# Mutating a nanobody against Francisella tularensis dihydrofolate reductase

The target is dihydrofolate reductase from Francisella tularensis, an enzyme of folate metabolism. The site spans loops, strands and part of a helix, and is rich in lysine and tyrosine.

Target sequence, possibly partial: DLKNLKKITENKYIVICRKTFESIGRPLPNRKNIILTRNKEYKQDKCLIINSNQDILNYAESKPHYEIFIIARAQIYKEYLKYADRVYIT

Starting nanobody: EVQLQASGGGLVQPGGSLRLSCAASGITLSDYNVSWYRQAPGKQREVVATIQTDGDTKYQDSVEGRFTISRDMAKNTVYLQMNSLKPEDTAVYFCNADGFYDSPDEYWGQGTQVTVSS

The predicted pose of the binder on its target:
């Protein structure tokens, strides 16, 4: 749930699919909010926008000192199985 | 305008020490995760040391125990103290500031050359 999600991801980097982000309604404080969307025109204040799964992998490889969580809904989690060691299913 | 100014590199013999400085203007470094990266000729840039906004530090295995990252909030500066230097530490060193919620931007400094040779 959102309360548990906030606790385990505090001071971490989080990647949120656009639709999940829109359901939450605002960036979560005290962490780096990264929105995954294929829409290259998408803008969201206080968030980094990444446009593909490969770009997320490249970003994560560039940041080996940081823990990065991927926030995914159950029905789409298999798209992230190759990144699965860090998937939180809502 | 945001600027990160890296300095303190030089030529040093194996076993020697150097202190690198990354001084910032236009941002407050304590609001950022600050890392030192290095890039040796023909190799990819790699993270060496990181100090997070809460003060937690992390190091690449090959430098742990020899390098210390620290910050001076009054001078808005992050340091990398490099002791027991080895030829393998020869590289251009870069500082990086990566922002969080209120400051999501990422900034890179110019590199400073460190050369360890006899």
């Amino acid at each position: 749930d959102l309360k548990n999600l906030k606790k385990i991801t505090e001071n971490k980097y989080i990647v949120i699919c656009r639709k999940t982000f829109e359901s939450i309604g605002r960036p979560l404080p005290n962490r780096k909010n990264i929105i995954l969307t294929r829409n290259k025109e998408y803008k969201q204040d206080k968030c980094l926008i990444i446009n593909s799964n490969q770009d997320i992998l490249n970003y994560a490889e560039s940041k080996p000192h940081y823990e990065i969580f991927i926030i995914a809904r159950a029905q789409i989690y298999k798209e992230y199985l190759k990144y699965a060691d860090r998937v939180y299913i809502t | 305008e945001v600027q990160l100014q890296a300095s303190g590199g030089g030529l040093v013999q194996p076993g020697g020490s150097l202190r690198l400085s990354c001084a910032a203007s236009g941002i407050t470094l304590s609001d950022y995760n600050v890392s030192w990266y290095r890039q040796a000729p023909g190799k990819q840039r790699e993270v060496v040391a990181t100090i997070q906004t809460d003060g937690d530090t992390k190091y690449q295995d090959s430098v742990e125990g020899r390098f210390t990252i620290s910050r001076d909030m009054a001078k808005n500066t992050v340091y990398l103290q490099m002791n027991s230097l080895k030829p393998e530490d020869t590289a251009v060193y870069f500082c990086n500031a990566d922002g969080f919620y209120d400051s999501p931007d990422e900034y890179w400094g110019q590199g400073t050359q460190v050369t360890v040779s006899s």

Numbering is sequential along each chain, not an antibody scheme. All structures and mutation effects are computed, not measured. Each design is compared with its parent, the best design so far, and only the binder is mutated.

## Design 1: D98E and E106D

In CDR3, D98 hydrogen-bonds to target Y13 and forms salt bridges with K32 and K63; binder E106 also pairs with that K63. Following these mutations, predicted binding is reduced. No reliable pose emerges. Both charges survive, so side-chain length probably matters at one or both positions.

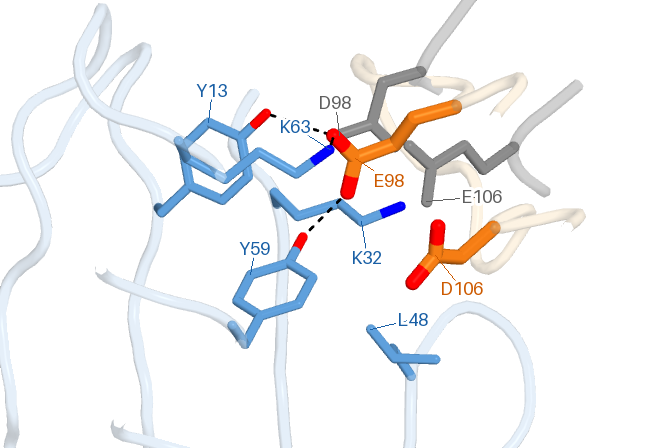
D98E and E106D near target Y13, K32 and K63, with old side chains gray, new ones orange and target residues blue. Only one of the repeated predictions is pictured each time, with dashes for its possible hydrogen bonds; the text counts only contacts that most of the models share.

## Design 2: D54A and F100L

D54 in CDR2 has no steady contact, while F100 in CDR3 rests against target N11, Y13, R31 and K32. With these mutations, the modelled hold tightens, and both carry forward. L100 keeps those neighbors and adds a backbone hydrogen bond to target K32. That may help, but D54A could also contribute.

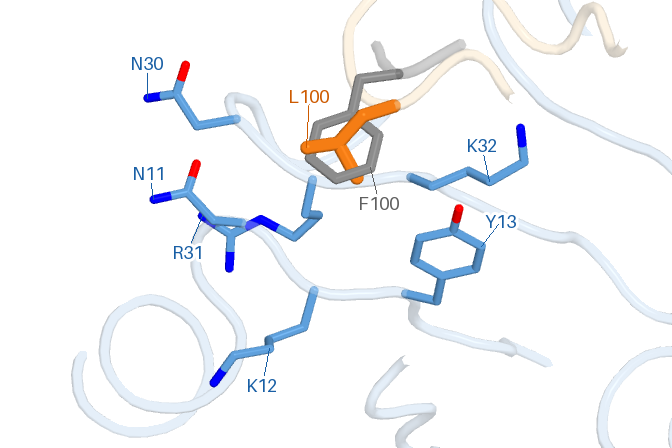
F100L beside target N11, Y13, R31 and K32.

## Design 3: L100I

L100 lies against target N11, Y13, R31 and K32. The L100I change helps predicted binding and joins the parent. I100 keeps the backbone bond but stops packing against target K32. The contacts do not explain the gain; perhaps the β-branched side chain steadies an extended backbone.

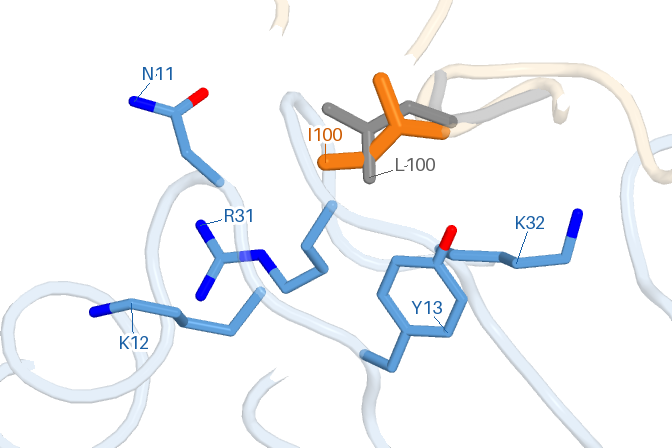
L100I beside target N11, Y13, R31 and K32.

## Design 4: Y101D and P104Y

In CDR3, Y101 hydrogen-bonds to target N11 and touches N30, while P104 covers target K46, C47 and L48. With both mutations introduced, predicted affinity falls sharply. The binder has no dependable placement, plausibly because it loses aromatic packing, proline's rigidity or both.

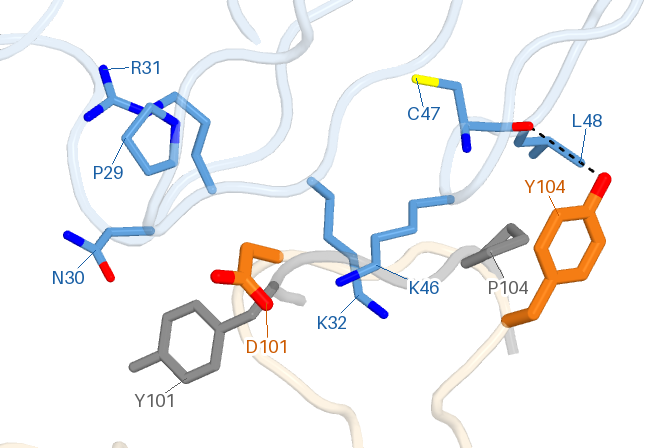
Y101D and P104Y near target N30, K46, C47 and L48.

## Design 5: D98G and Y101D

D98 engages target Y13, K32 and K63, and Y101 meets target N11 and N30. Following these mutations, computed binding is greatly reduced, with an uncertain pose. Glycine cannot form salt bridges and aspartate has no ring, so either loss could be responsible.

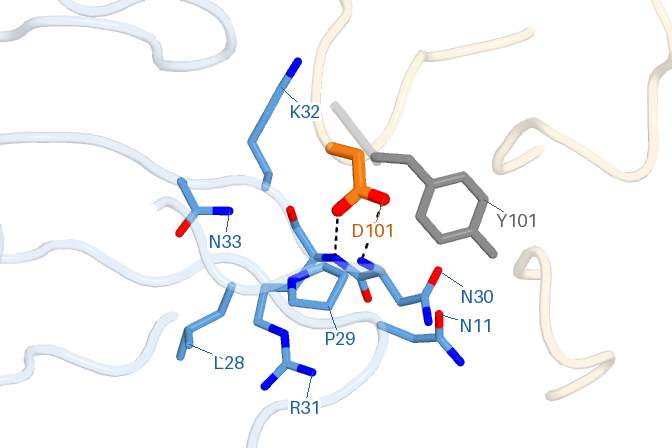
Y101D near target N11, P29 and N30.

## Design 6: Q52M

Q52 in CDR2 leans on target Y66. With Q52M, the predicted hold is essentially unchanged, and the parent stays. M52 touches target H65 as well as Y66, and binder D98 gains a hydrogen bond to target Y59. These additions apparently contribute little.

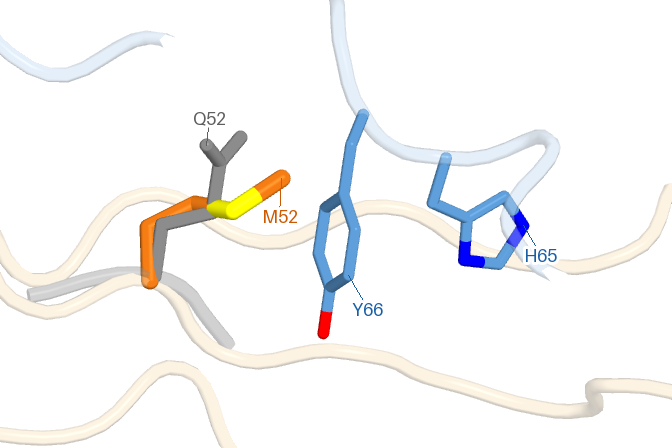
Q52M beside target H65 and Y66.

## Design 7: S103D and P104R

In CDR3, S103 grazes target K32, and P104 sits against target K46, C47 and L48. The double change badly hurts predicted binding, and no convincing pose results. Arginine may be repelled by nearby lysines, or the loop may need proline; S103D's role is not isolated.

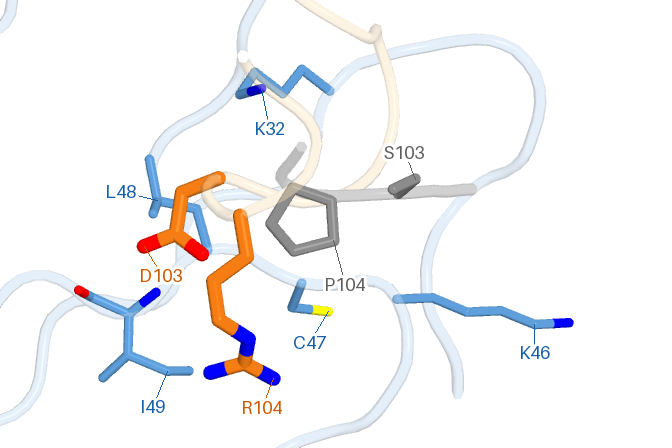
S103D and P104R laid onto the parent's pose, near target K32, K46 and L48.

## Design 8: T50W and D102T

T50 in CDR2 hydrogen-bonds to target H65 and packs against it and Y66. D102 in CDR3 touches target K46. With both mutations introduced, predicted affinity rises, making this the parent.

W50 contacts both target rings without the hydrogen bond, and T102 only brushes target K46. Binder S35 gains a hydrogen bond to target H65, and Y101 reaches target P27 and L28, while binder N33, V47 and Q52 give up some contact. Broader aromatic packing is a plausible cause, though neither mutation is tested alone.

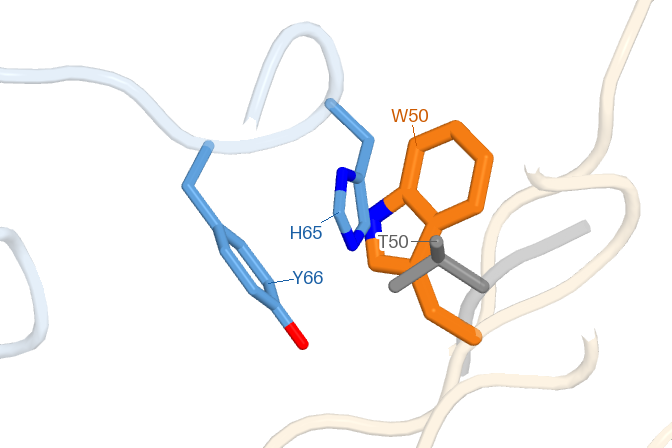
T50W beside target H65 and Y66.

## Design 9: S35Y and D98K

S35 in CDR1 hydrogen-bonds to target H65 and Y66, while D98 engages target Y13 and K32. Following these mutations, predicted binding is much weaker, and the pose is unresolved. Tyrosine may crowd serine's small space, and lysine would face a like charge at target K32.

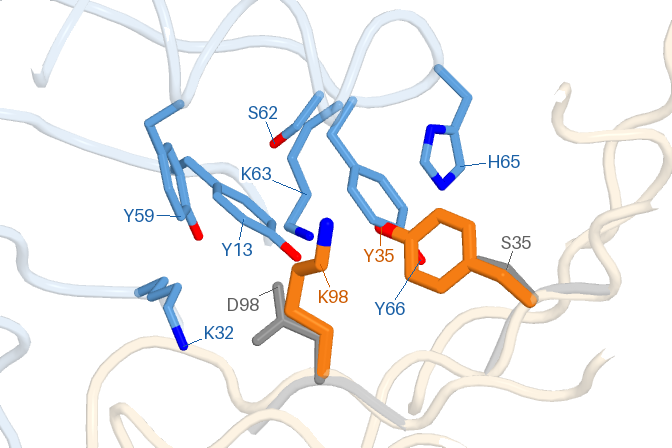
S35Y and D98K laid onto the parent's pose, near target Y13, K32, H65 and Y66.

## Design 10: N33Y and Q52N

N33 in CDR1 rests on target Y66, and Q52 skims target N11 and Y66. With these mutations, the modelled hold loosens greatly. No trustworthy complex emerges. Added bulk at position 33 is a reasonable suspect, but Q52N cannot be excluded.

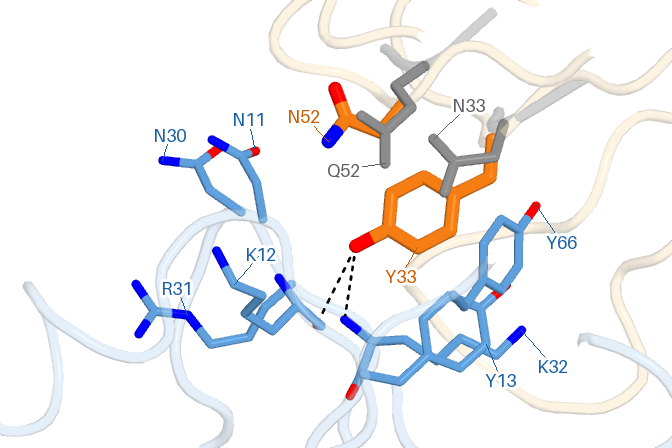
N33Y and Q52N near target N11, Y13 and Y66.

## Design 11: N33S and W50F

N33 touches target Y66, and W50 covers target H65 and Y66. The change strongly hurts computed binding, leaving the placement doubtful. Both side chains shrink, which may leave these target rings poorly covered.

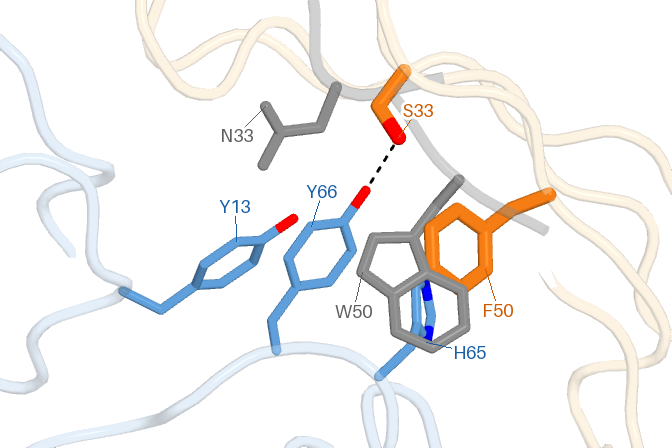
N33S and W50F near target Y13, H65 and Y66.

## Design 12: W50K and Y101W

W50 meets target H65 and Y66, while Y101 lies along target P27, L28, P29 and K46. With both mutations introduced, predicted affinity drops steeply, without a reliable pose. Lysine replaces a broad ring with positive charge at a basic site, and tryptophan may be too large at 101.

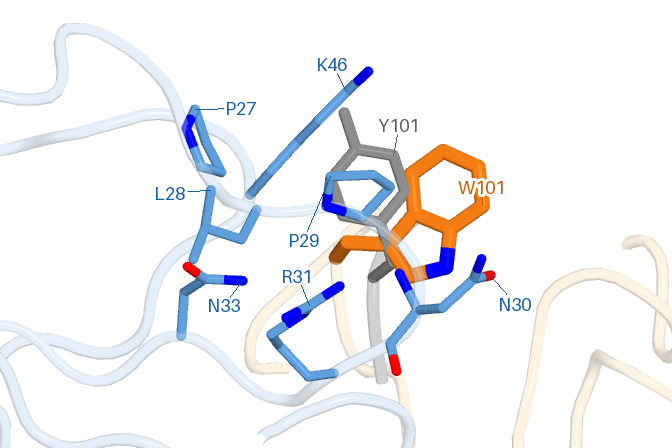
Y101W near target P27, L28, P29 and K46.

## Design 13: I100F and Y101F

I100 contacts target Y13, R31 and K32, and Y101 contacts target P27, L28, P29 and K46. Following these mutations, predicted binding is about the same, so the parent stays.

F100 additionally reaches target N11 and N30, and binder N33 and D98 gain hydrogen bonds to target Y13 and Y59, respectively. F101 keeps tyrosine's contacts, suggesting that the ring matters more than its hydroxyl.

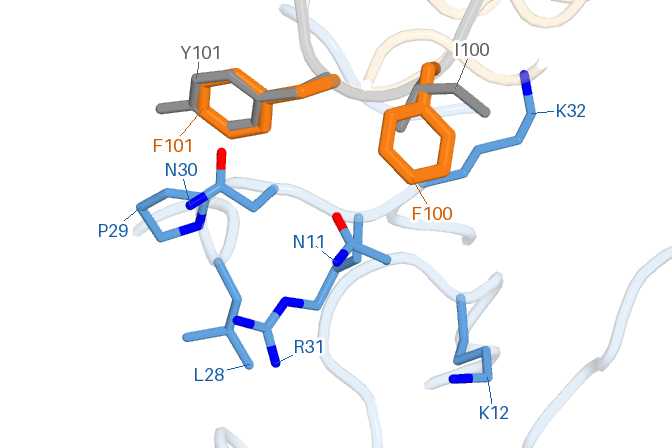
I100F and Y101F beside target N11, L28, P29 and R31.

## Design 14: Y101D and E106Q

Y101 lies against target P27–P29 and K46, while E106 pairs with target K63. With these mutations, the predicted hold loosens markedly, and the pose becomes uncertain. Losing the ring, the salt bridge or both could explain it.

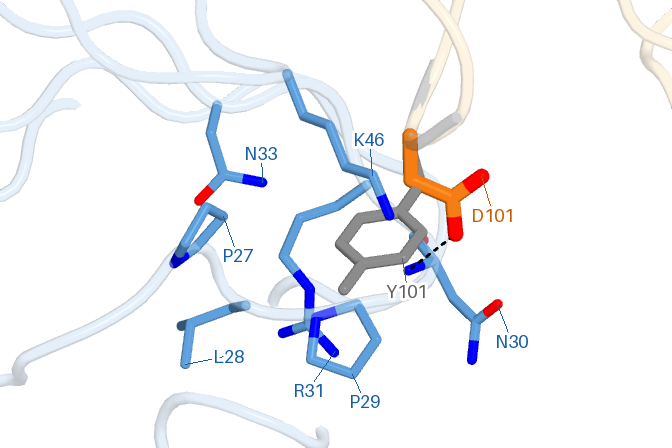
Y101D near target P27, L28, P29 and K46.

## Design 15: I100F and T102Y

I100 contacts target Y13, R31 and K32, and T102 brushes target K46. The change helps predicted binding, and both mutations carry forward.

F100 again extends to target N11 and N30, and binder N33 regains its hydrogen bond to target Y13. Y102 scarcely meets target K46. Since I100F brings no gain alongside Y101F, T102Y may contribute, although its contacts do not show how.

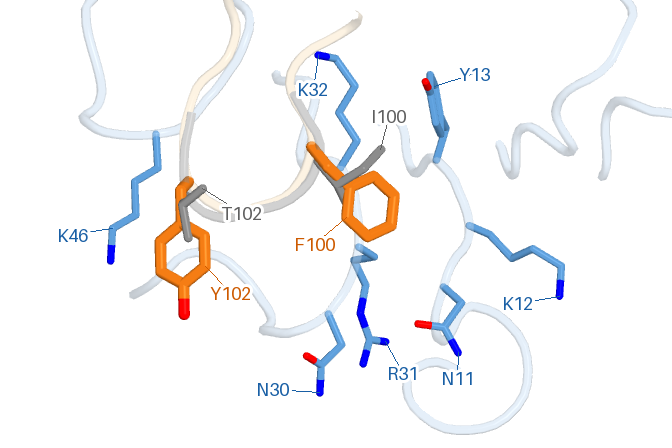
I100F and T102Y near target N11, Y13, N30 and K46.

## Design 16: G99Q and Y102Q

G99 in CDR3 makes a backbone hydrogen bond to target K32, and Y102 grazes target K46. With both mutations introduced, computed affinity falls sharply, and no clear pose remains. The loop may need glycine's small size or backbone freedom, though Y102Q could share the blame.

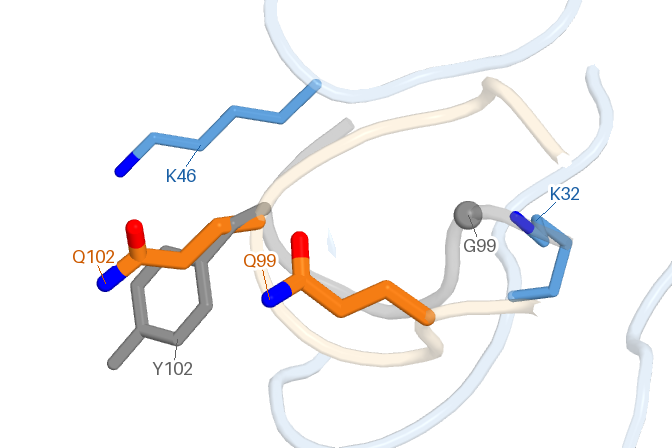
G99Q and Y102Q near target K32 and K46.

## Design 17: F100N

F100 nestles among target N11, Y13, N30, R31 and K32. Following F100N, predicted binding is greatly reduced. N100 touches only target R31. New hydrogen bonds from binder Q52 and Y101 to the target backbone do not compensate, suggesting that position 100 needs hydrophobic bulk.

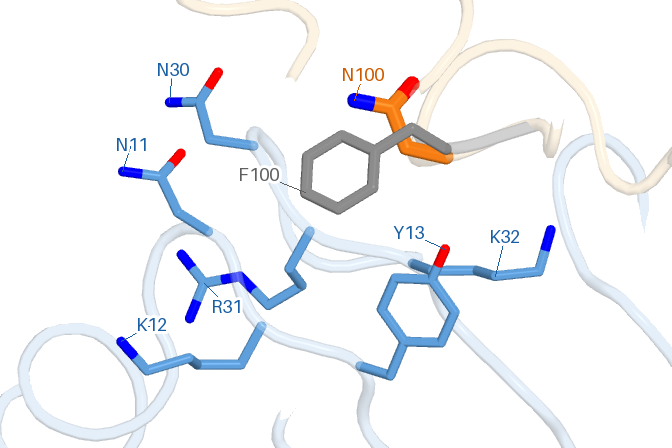
F100N near target N11, Y13, R31 and K32.

## What the predictions favor

The best is design 15, whose predicted binding is far better than the starting nanobody's, with a confidently modelled interface. It carries T50W, D54A and D102Y, with position 100 back at phenylalanine.

Best sequence: EVQLQASGGGLVQPGGSLRLSCAASGITLSDYNVSWYRQAPGKQREVVAWIQTAGDTKYQDSVEGRFTISRDMAKNTVYLQMNSLKPEDTAVYFCNADGFYYSPDEYWGQGTQVTVSS

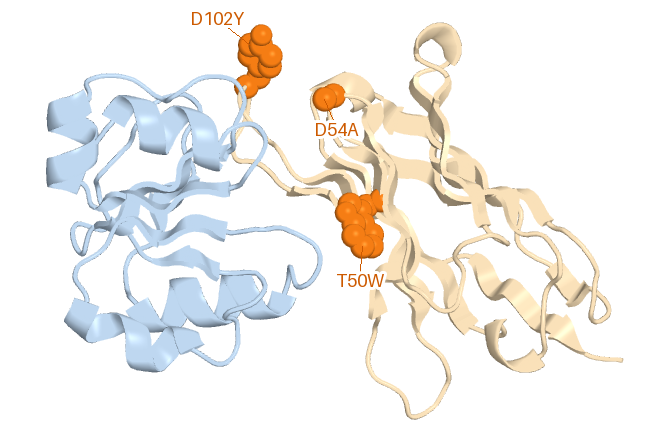
The whole complex, with the target pale blue, the binder pale orange and side chains that differ from the start as orange spheres.

In CDR3, the predictions favor a hydrophobic residue at 100, against target Y13 and R31. Phenylalanine, leucine and isoleucine all serve, and single mutations make this the firmest lesson. Paired mutations suggest keeping tyrosine or phenylalanine at 101 for target P27–P29, glycine at 99 beside target K32, and proline at 104 against target K46–L48. They also favor retaining D98 and E106, the acids facing target K32 and K63.

Around target H65 and Y66, the favored binder combines a broad W50 with small, polar N33 and S35, supported by framework V47. A54 and Y102 make little contact, and their roles remain unclear.

The predictions disfavor asparagine at 100. With less certainty about individual causes, they also argue against aspartate at 101, added bulk at 33, 35 or 99, altered acids at 98 and 106, and new positive charges facing this lysine-rich site.